Scientist: A tyrosine on a short helical turn stands out in the target site, a patch of a cystatin domain-containing protein from Hyloidea frogs.

The target sequence is MAGTTNEQAGEPIPHRLGGFGDEKPATEEIQEIVDSVKYDFLKQSGANATKFVALYYQSQVVAGTNYRIKVDIGGDCYCLEIFVPLPYTGNKPELTSYKKKETCKDVCHS

The starting antibody Fv is VH: QVQLVQSGAEVKKPGASVKVSCKASGYTFTLKNYNWVRQAPGQGLEWIGVISPFQDAPWLDQKFKDRVTITVDKSTSTAYMELSSLRSEDTAVYYCARSPMFDGYLDYWGQGTLVTVSS VL: EIVLTQSPATLSLSPGERATLSCRASESLDSIEGSELNWFQQKPGQPPKLLIHAASTLASGVPSRFSGSGSGTDFTLTISSLEPEDFAVYFCQQTSRGPTTFGGGTKVEIK

Backbone model:
Amino acid sequence: MAGTTNEQAGEPIPHRLGGFGDEKPATEEIQEIVDSVKYDFLKQSGANATKFVALYYQSQVVAGTNYRIKVDIGGDCYCLEIFVPLPYTGNKPELTSYKKKETCKDVCHS
Amino acid sequence: QVQLVQSGAEVKKPGASVKVSCKASGYTFTLKNYNWVRQAPGQGLEWIGVISPFQDAPWLDQKFKDRVTITVDKSTSTAYMELSSLRSEDTAVYYCARSPMFDGYLDYWGQGTLVTVSS
Amino acid sequence: EIVLTQSPATLSLSPGERATLSCRASESLDSIEGSELNWFQQKPGQPPKLLIHAASTLASGVPSRFSGSGSGTDFTLTISSLEPEDFAVYFCQQTSRGPTTFGGGTKVEIK
């Protein structure tokens, strides 16, 4: 578990594990990232989502960007790992892994 | 309503540079990518490159990488393309076109900027 | 880089007729990242206008007489019944692999 436990639900948690930056609140752009992999996630996980809302994210710059995004799907919370390649046509965000979490309070870890 | 408005026509001599602007309005600028495509007179379409304002990252076709610089100014919602070392074969209409953040289809286009390179 | 070959170069038809335009890719556009083939219409002095993306998805505001189909290397744009405003040049674009490329165009002209 990274750092001290965050007692405030829904707030970003400072994080130093895995070479990713600190956790930040999701933005409109982050929601676009999760929306782009929503179909793949639902197909692979078999999850039954009543919503698909990004809450928080961390990022790591590579040749592109790796994201860890905490997503509320209605009743369940998931940590998604998504690779966003450098911008050119034909390269779309790739859902690289997902993990179901007991609560949306925990920081996403590898 | 979505609009992409480009700067006016330019006449240049060989060896000069040109910088074309593309001002976006009617949507959140950082949720789209900005592509540059040119069309020589009577010819087809040639893609030059793209930039993501969100990733602050350009990507250029290899044949342009030494002569083209693509940038954005988020504060004015404007994309720019600069082409240097102009040659007569660079005479074309230069279009900016937006694409979804993670797709390559070009859903809205600017009006085009005619760049003429002549001695 | 992927070459797109459009045929025919010119299609001479009358209003009310069905137009079938072909775009053939030098490599399969079916990949892990999907098969991305888009269609555009261009009239003289105007920028291209998006008609179809993802091979078959109609862009917003485009009439239902336009449809796209195909997979792999073979793609088709169909205009079920030509209207006067449909006489134009049509381009395909692949977005499956960078750099994105365009076909040479098919001119649809009045017979």
């Amino acid at each position: 578990m990274a750092g001290t436990t965050n007692e405030q639900a829904g707030e970003p948690i400072p994080h130093r594990l895995g070479g990713f930056g600190d956790e930040k609140p999701a933005t409109e752009e982050i929601q676009e990232i999760v929306d782009s992999v929503k179909y793949d996630f639902l197909k692979q996980s078999g999850a039954n989502a009543t919503k698909f809302v990004a809450l928080y994210y961390q990022s790591q710059v590579v040749a592109g960007t790796n994201y860890r995004i905490k997503v509320d799907i209605g009743g369940d919370c998931y940590c998604l790992e998504i690779f966003v390649p450098l911008p050119y046509t034909g390269n779309k965000p790739e859902l690289t892994s997902y993990k179901k979490k007991e609560t949306c309070k925990d920081v996403c870890h590898s | 309503q979505v609009q992409l408005v480009q700067s006016g026509a330019e006449v240049k001599k060989p060896g000069a540079s040109v910088k074309v602007s593309c001002k976006a309005s009617g949507y959140t600028f950082t949720l789209k990518n900005y592509n540059w495509v040119r069309q020589a007179p009577g010819q087809g379409l040639e893609w030059i490159g793209v930039i993501s304002p969100f990733q602050d990252a350009p990507w250029l076709d290899q044949k342009f990488k030494d002569r083209v610089t693509i940038t954005v100014d988020k504060s004015t919602s404007t994309a720019y393309m600069e082409l240097s070392s102009l040659r007569s074969e660079d005479t074309a209409v230069y279009y900016c076109a937006r694409s979804p953040m993670f797709d390559g289809y070009l859903d809205y286009w600017g009006q085009g900027t005619l760049v003429t390179v002549s001695s | 880089e992927i070459v797109l070959t459009q045929s025919p170069a010119t299609l001479s038809l009358s209003p009310g007729e069905r137009a079938t335009l072909s775009c053939r890719a030098s490599e399969s556009l079916d990949s892990i990242e999907g098969s991305e083939l888009n269609w555009f219409q261009q009239k003289p002095g105007q920028p291209p206008k998006l008609l179809i993306h993802a091979a078959s998805t109609l862009a917003s505001g485009v009439p239902s007489r336009f449809s796209g189909s195909g997979s792999g290397t073979d793609f088709t744009l169909t205009i079920s019944s030509l209207e006067p405003e449909d006489f134009a040049v049509y381009f395909c674009q692949q977005t499956s692999r960078g750099p994105t490329t365009f076909g040479g165009g098919t001119k649809v002209e009045i017979k």

Colleague: That is Tyr88, with each chain numbered sequentially. The site also includes loop residue Lys92 and a helix bearing Glu28, Glu29, Glu32 and Ile33. All structures and binding outcomes here are computed, not measured.

Scientist: What does heavy p.Phe102Ala/p.Asp103Pro do? In CDR-H3, Phe102 rests against target Glu32, Ile33, Val84 and Pro93, while Asp103 forms a salt bridge with Lys92.

Colleague: It brings a large predicted loss, with no reliable pose. Removing both a buried ring and a charge pair probably explains it.

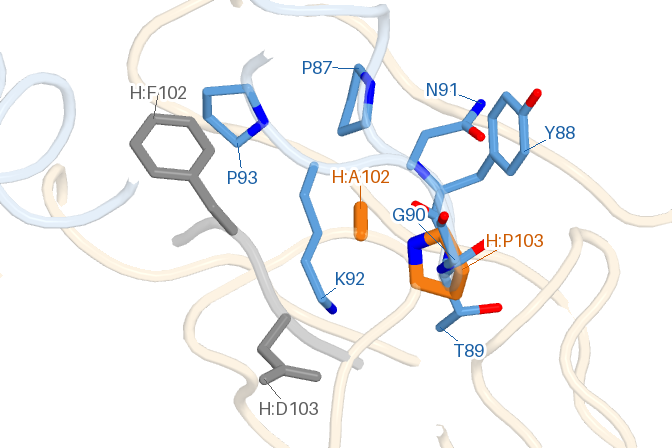
Heavy p.Phe102Ala/p.Asp103Pro overlaid on the parent pose near target Pro87 through Pro93, with old side chains gray, new ones orange and target residues blue. Only one of the repeated predictions is pictured each time, with dashes for its possible hydrogen bonds; the text goes by what most predictions agree on, which may be fewer bonds.

Scientist: And heavy p.Val50Leu/p.Phe54Leu/p.Phe102Trp? Besides the Phe102 contacts, Val50 grazes target Pro87, and Phe54 meets Glu29, Ile33 and Tyr67.

Colleague: This is predicted to weaken binding sharply, leaving the pose uncertain. Tryptophan may be too bulky, though three replacements share the result.

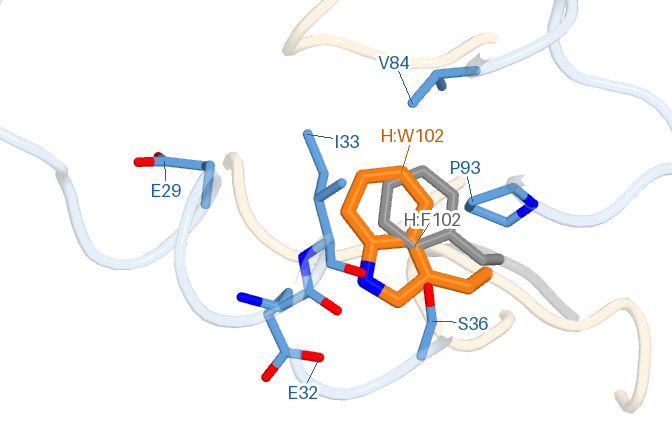
Heavy p.Phe102Trp overlaid on the parent pose near target Glu32, Ile33, Val84 and Pro93.

Scientist: What about heavy p.Thr30Gln/p.Phe102Asp with light p.Pro99Gly? Thr30 hydrogen-bonds to target Glu29, Phe102 sits as before, and Pro99 has no stable contact.

Colleague: A large predicted loss, without a dependable pose. Aspartate would put a charge among nonpolar side chains and beside target Glu32, which seems costly.

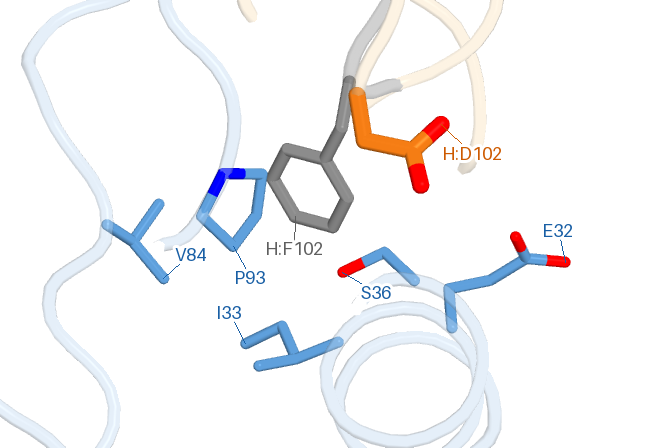
Heavy p.Phe102Asp overlaid on the parent pose near target Glu32, Ile33, Val84 and Pro93.

Scientist: How does heavy p.Trp59Asp with light p.Ser96Gln fare? Trp59 lies against target Tyr88, and Ser96 brushes Gly90.

Colleague: Predicted binding is essentially unchanged, so the parent sequence stays. Asp59 still meets Tyr88, and Gln96 skims Thr89. The large ring appears dispensable here.

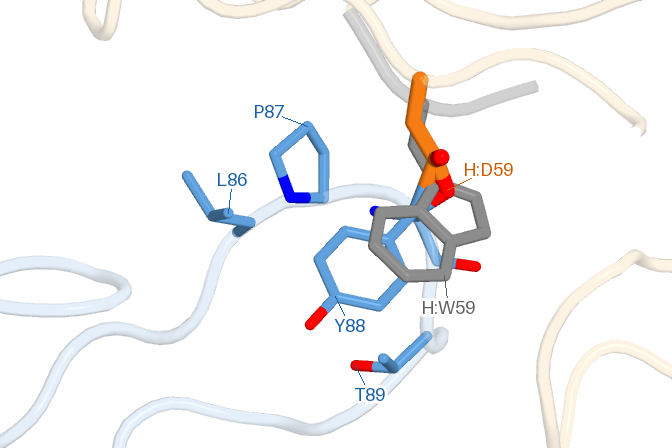
Heavy p.Trp59Asp beside target Leu86, Pro87, Tyr88 and Thr89.

Scientist: Take heavy p.Val50Pro with light p.Glu33Asn/p.Gly98Glu. The old residues only graze the target: Val50 at Pro87, Glu33 at Lys92, and Gly98 at Tyr88 and Thr89.

Colleague: That gives a predicted gain and becomes the parent sequence. Pro50 and Glu98 both press on Tyr88, which also gains hydrogen bonds involving backbone with heavy Ser52 and Ala57. Asn33 has no lasting contact, and heavy Phe54 leaves Tyr67. Better enclosure of Tyr88 is the likely benefit.

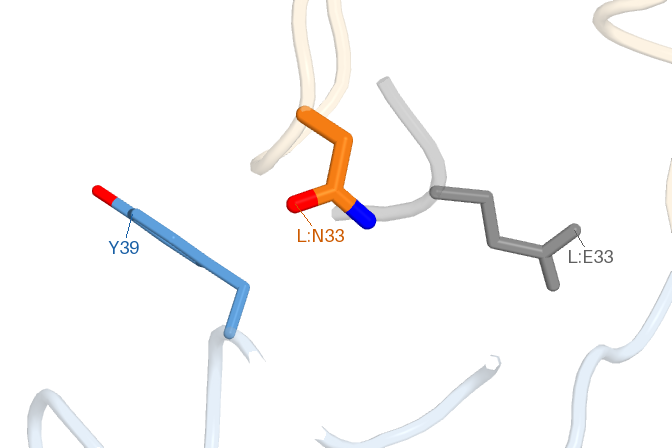
Light p.Glu33Asn near target Tyr39, with the old binder overlaid on the new pose.

Scientist: What follows from heavy p.Thr28Gln with light p.Glu36Gln? Thr28 hydrogen-bonds to target Glu28, and Glu36 forms a salt bridge with Lys92.

Colleague: The pair is predicted to weaken binding. Gln28 just reaches Glu28 and Glu29, and Gln36 brushes Gly90. Heavy Phe54 regains Tyr67, but the new hydrogen bonds to Tyr88 vanish. The combined polar losses may be responsible.

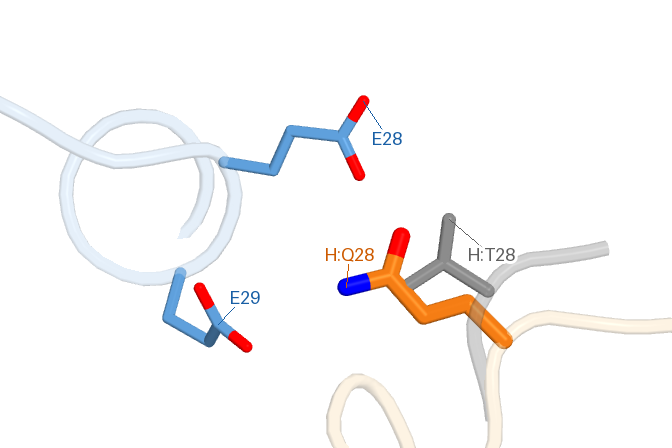
Heavy p.Thr28Gln beside target Glu28 and Glu29.

Scientist: And heavy p.Pro50Val with light p.Ser31Thr/p.Thr100Ser? Pro50 rests on target Tyr88, while neither light residue holds a contact.

Colleague: The outcome is a predicted loss. None of the new residues engages the target, and the heavy Ser52 and Ala57 bonds to Tyr88 disappear. Proline probably helps seat that tyrosine, although it is not tested alone.

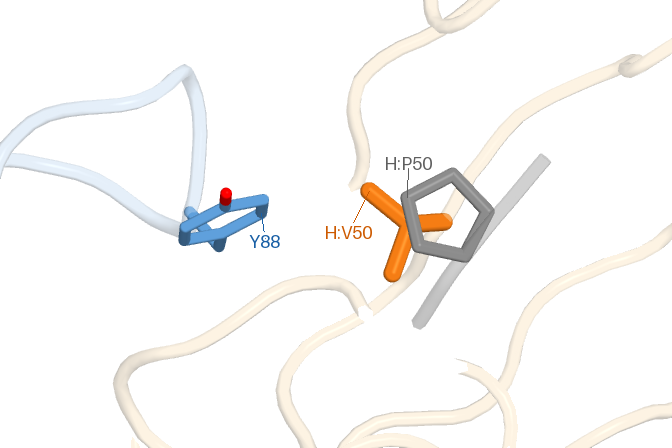
Heavy p.Pro50Val beside target Tyr88.

Scientist: Consider heavy p.Phe54Leu with light p.Glu36Gln/p.Glu98Gly. Phe54 covers target Glu29 and Ile33, Glu36 pairs with Lys92, and Glu98 leans on Tyr88.

Colleague: Together they are predicted to strengthen binding, and all enter the parent sequence. The pose shifts. Leu54 keeps both contacts, Gln36 only grazes Lys92, and Gly98 makes a backbone-to-backbone hydrogen bond with Thr89. Heavy Trp47 reaches Tyr88, Thr30 settles against Glu29, and Pro50 takes over Pro87 from Gln55 and Ala57, though Ser52 loses its Tyr88 bond. Smaller side chains may permit a closer fit, and the light-chain salt bridge seems expendable.

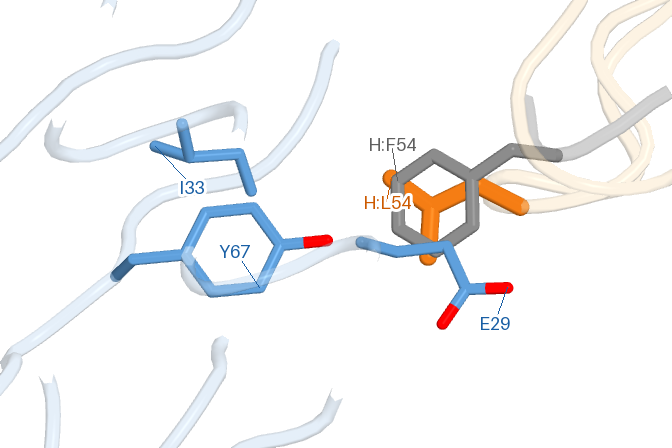
Heavy p.Phe54Leu beside target Glu29, Ile33 and Tyr67.

Scientist: What of heavy p.Thr28Ser with light p.Asn33Gly/p.Ser96Thr? Thr28 now skims target Glu28, Asn33 lies against Lys92, and Ser96 brushes Thr89 and Gly90.

Colleague: A predicted loss results. Ser28 and Thr96 remain marginal, Gly33 lets go of Lys92, and heavy Pro50 slips off Tyr88. Those two lost contacts plausibly account for it.

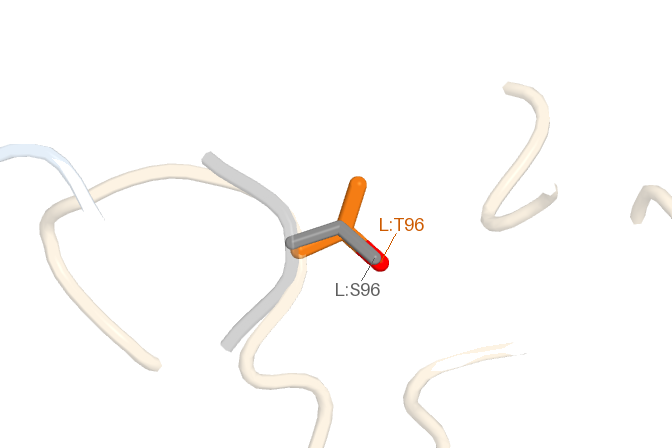
Light p.Ser96Thr, with no target residue near enough to draw.

Scientist: How about heavy p.Trp59Val/p.Asp103Ser with light p.Pro99Gln? Trp59 rests on target Tyr88, Pro99 grazes it, and Asp103 pairs with Lys92.

Colleague: The predicted loss is large, and no trustworthy pose emerges. Since position 59 tolerated aspartate, I suspect the broken salt bridge or the missing proline.

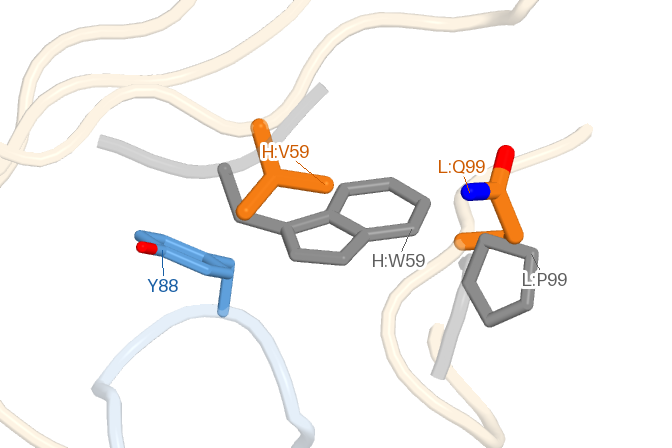
Heavy p.Trp59Val and light p.Pro99Gln beside target Tyr88.

Scientist: And heavy p.Ala57Glu/p.Phe102Leu with light p.Gly98His? Ala57 brushes target Leu86, and Gly98 bonds to Thr89. Phe102 contacts Glu32, Ile33, Ser36 and Pro93, with a backbone hydrogen bond to Lys92.

Colleague: These are predicted to weaken binding greatly, with the pose unresolved. Leucine may underfill the ring's space, while histidine could crowd Thr89.

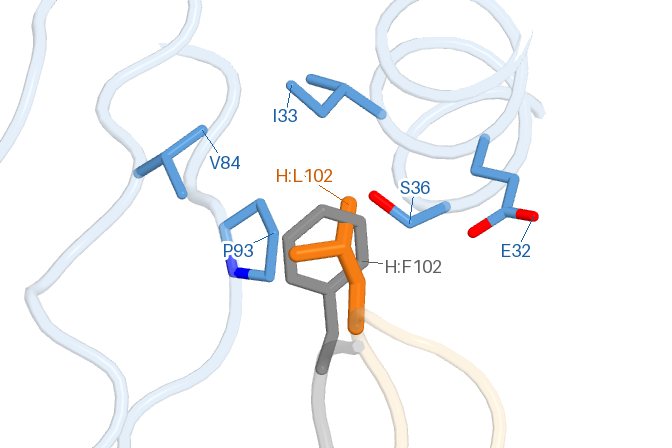
Heavy p.Phe102Leu beside target Glu32, Ile33, Ser36, Val84 and Pro93.

Scientist: What happens with heavy p.Leu54Phe and light p.Asn33Glu/p.Thr100Ser? Leu54 meets target Glu29 and Ile33, Asn33 meets Lys92, and Thr100 has no stable partner.

Colleague: There is a predicted loss. Glu33 keeps Lys92 and Ser100 stays free, but Phe54 misses Ile33, and heavy Gln55 loses hydrogen bonds to Thr65 and the Val84 backbone. The ring may fit this shifted pose less well.

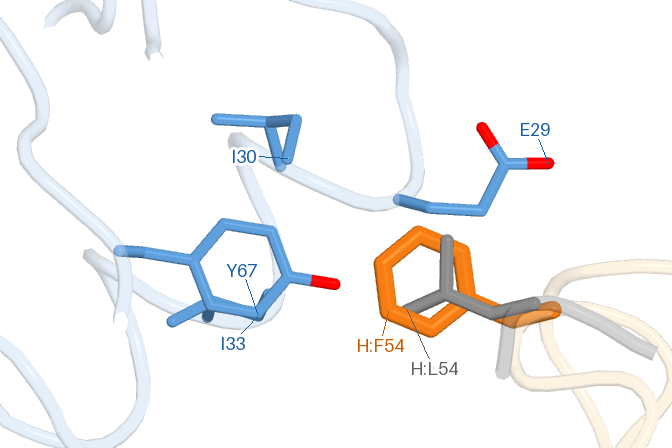
Heavy p.Leu54Phe beside target Glu29, Ile30, Ile33 and Tyr67.

Scientist: Then heavy p.Leu31Asp/p.Ala57Met/p.Phe102Leu? Leu31 lies across target Glu28 and Glu29, Ala57 skims Leu86, and Phe102 spans Ile33, Pro93 and their neighbors.

Colleague: This round shows a large predicted loss and no credible pose. Aspartate could repel the glutamates, compounding the ring's removal.

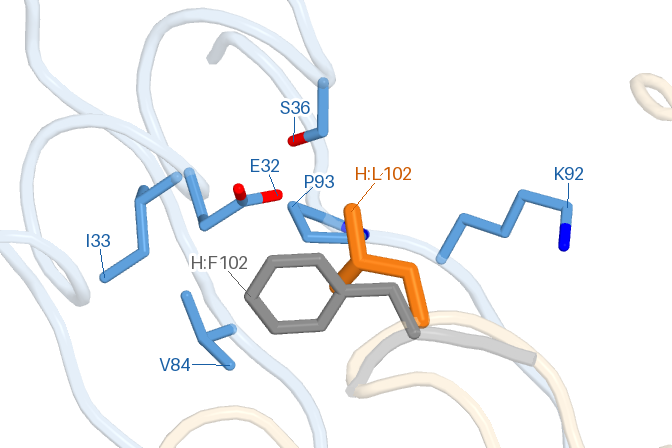
Heavy p.Phe102Leu overlaid on the parent pose near target Glu32, Ile33, Lys92 and Pro93.

Scientist: What does heavy p.Trp59Phe with light p.Thr100Ser do? Trp59 sits against target Tyr88, and Thr100 remains unengaged.

Colleague: It is predicted to strengthen binding, so both join the parent sequence. Phe59 keeps Tyr88, and Ser100 makes no lasting contact. The smaller ring might fit better, but the unchanged contacts don't explain the gain.

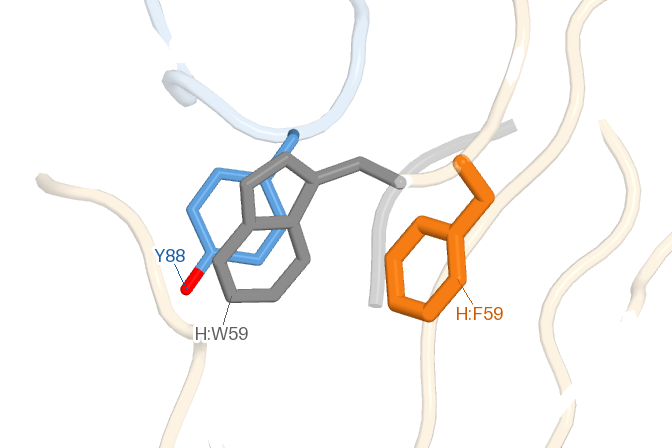
Heavy p.Trp59Phe beside target Tyr88.

Scientist: And heavy p.Leu31Glu/p.Phe59Trp with light p.Pro99Gln? Leu31 covers target Glu28 and Glu29, while Phe59 and Pro99 both press on Tyr88.

Colleague: A large predicted loss follows, with no reliable pose. Earlier parents carried Trp59, so charge repulsion at heavy 31 or losing Pro99 seems likelier to matter.

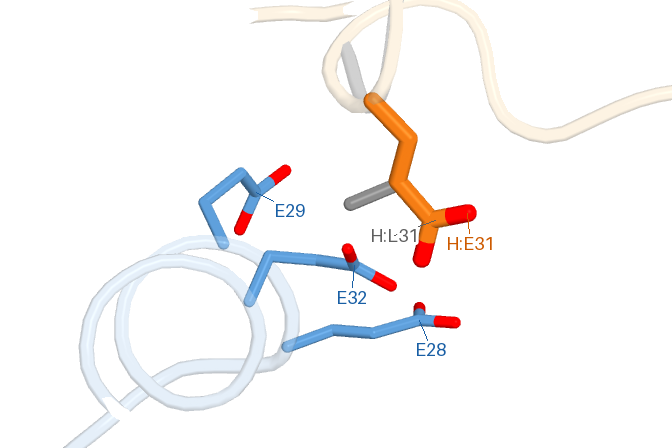
Heavy p.Leu31Glu overlaid on the parent pose near target Glu28, Glu29 and Glu32.

Scientist: Which design comes out best overall?

Colleague: The current parent sequence, carrying heavy p.Val50Pro/p.Phe54Leu/p.Trp59Phe and light p.Glu33Asn/p.Glu36Gln/p.Thr100Ser. It shows a large predicted gain over the start, with a confidently modelled interface.

Its sequence is VH: QVQLVQSGAEVKKPGASVKVSCKASGYTFTLKNYNWVRQAPGQGLEWIGPISPLQDAPFLDQKFKDRVTITVDKSTSTAYMELSSLRSEDTAVYYCARSPMFDGYLDYWGQGTLVTVSS VL: EIVLTQSPATLSLSPGERATLSCRASESLDSINGSQLNWFQQKPGQPPKLLIHAASTLASGVPSRFSGSGSGTDFTLTISSLEPEDFAVYFCQQTSRGPSTFGGGTKVEIK

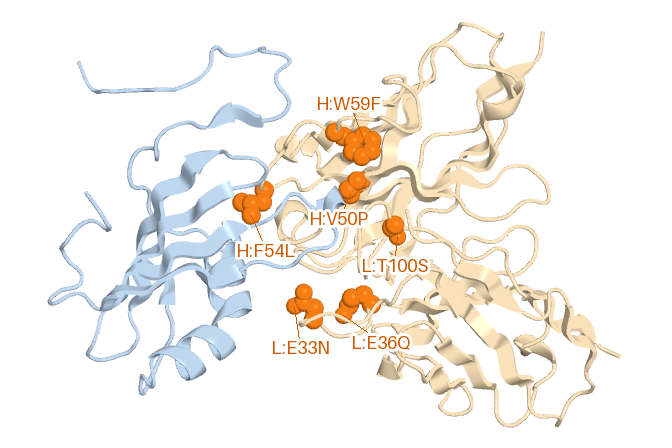
The whole final complex, with the target pale blue, the binder pale orange and side chains differing from the start as orange spheres.

Scientist: So what does this target want from a binder?

Colleague: The predictions favor heavy Phe102 against target Ile33, Val84 and Pro93, with heavy Asp103 pairing with Lys92 and light Asn33 alongside. They favor surrounding target Tyr88 with rings: heavy Trp47, Pro50 and Phe59, and light Pro99. Along the acidic helix, they favor uncharged heavy Thr30, Leu31, Leu54 and Met101. Heavy Gln55 supplies hydrogen bonds to target Thr65, Val84 and Pro85, and tiny light Gly98 bonds to the Thr89 backbone.

Avoid acids at heavy 31, and avoid replacing heavy Phe102, heavy Asp103 or light Pro99. Every round doing so gives a large predicted loss, though each combines several replacements, so the individual roles remain inferences.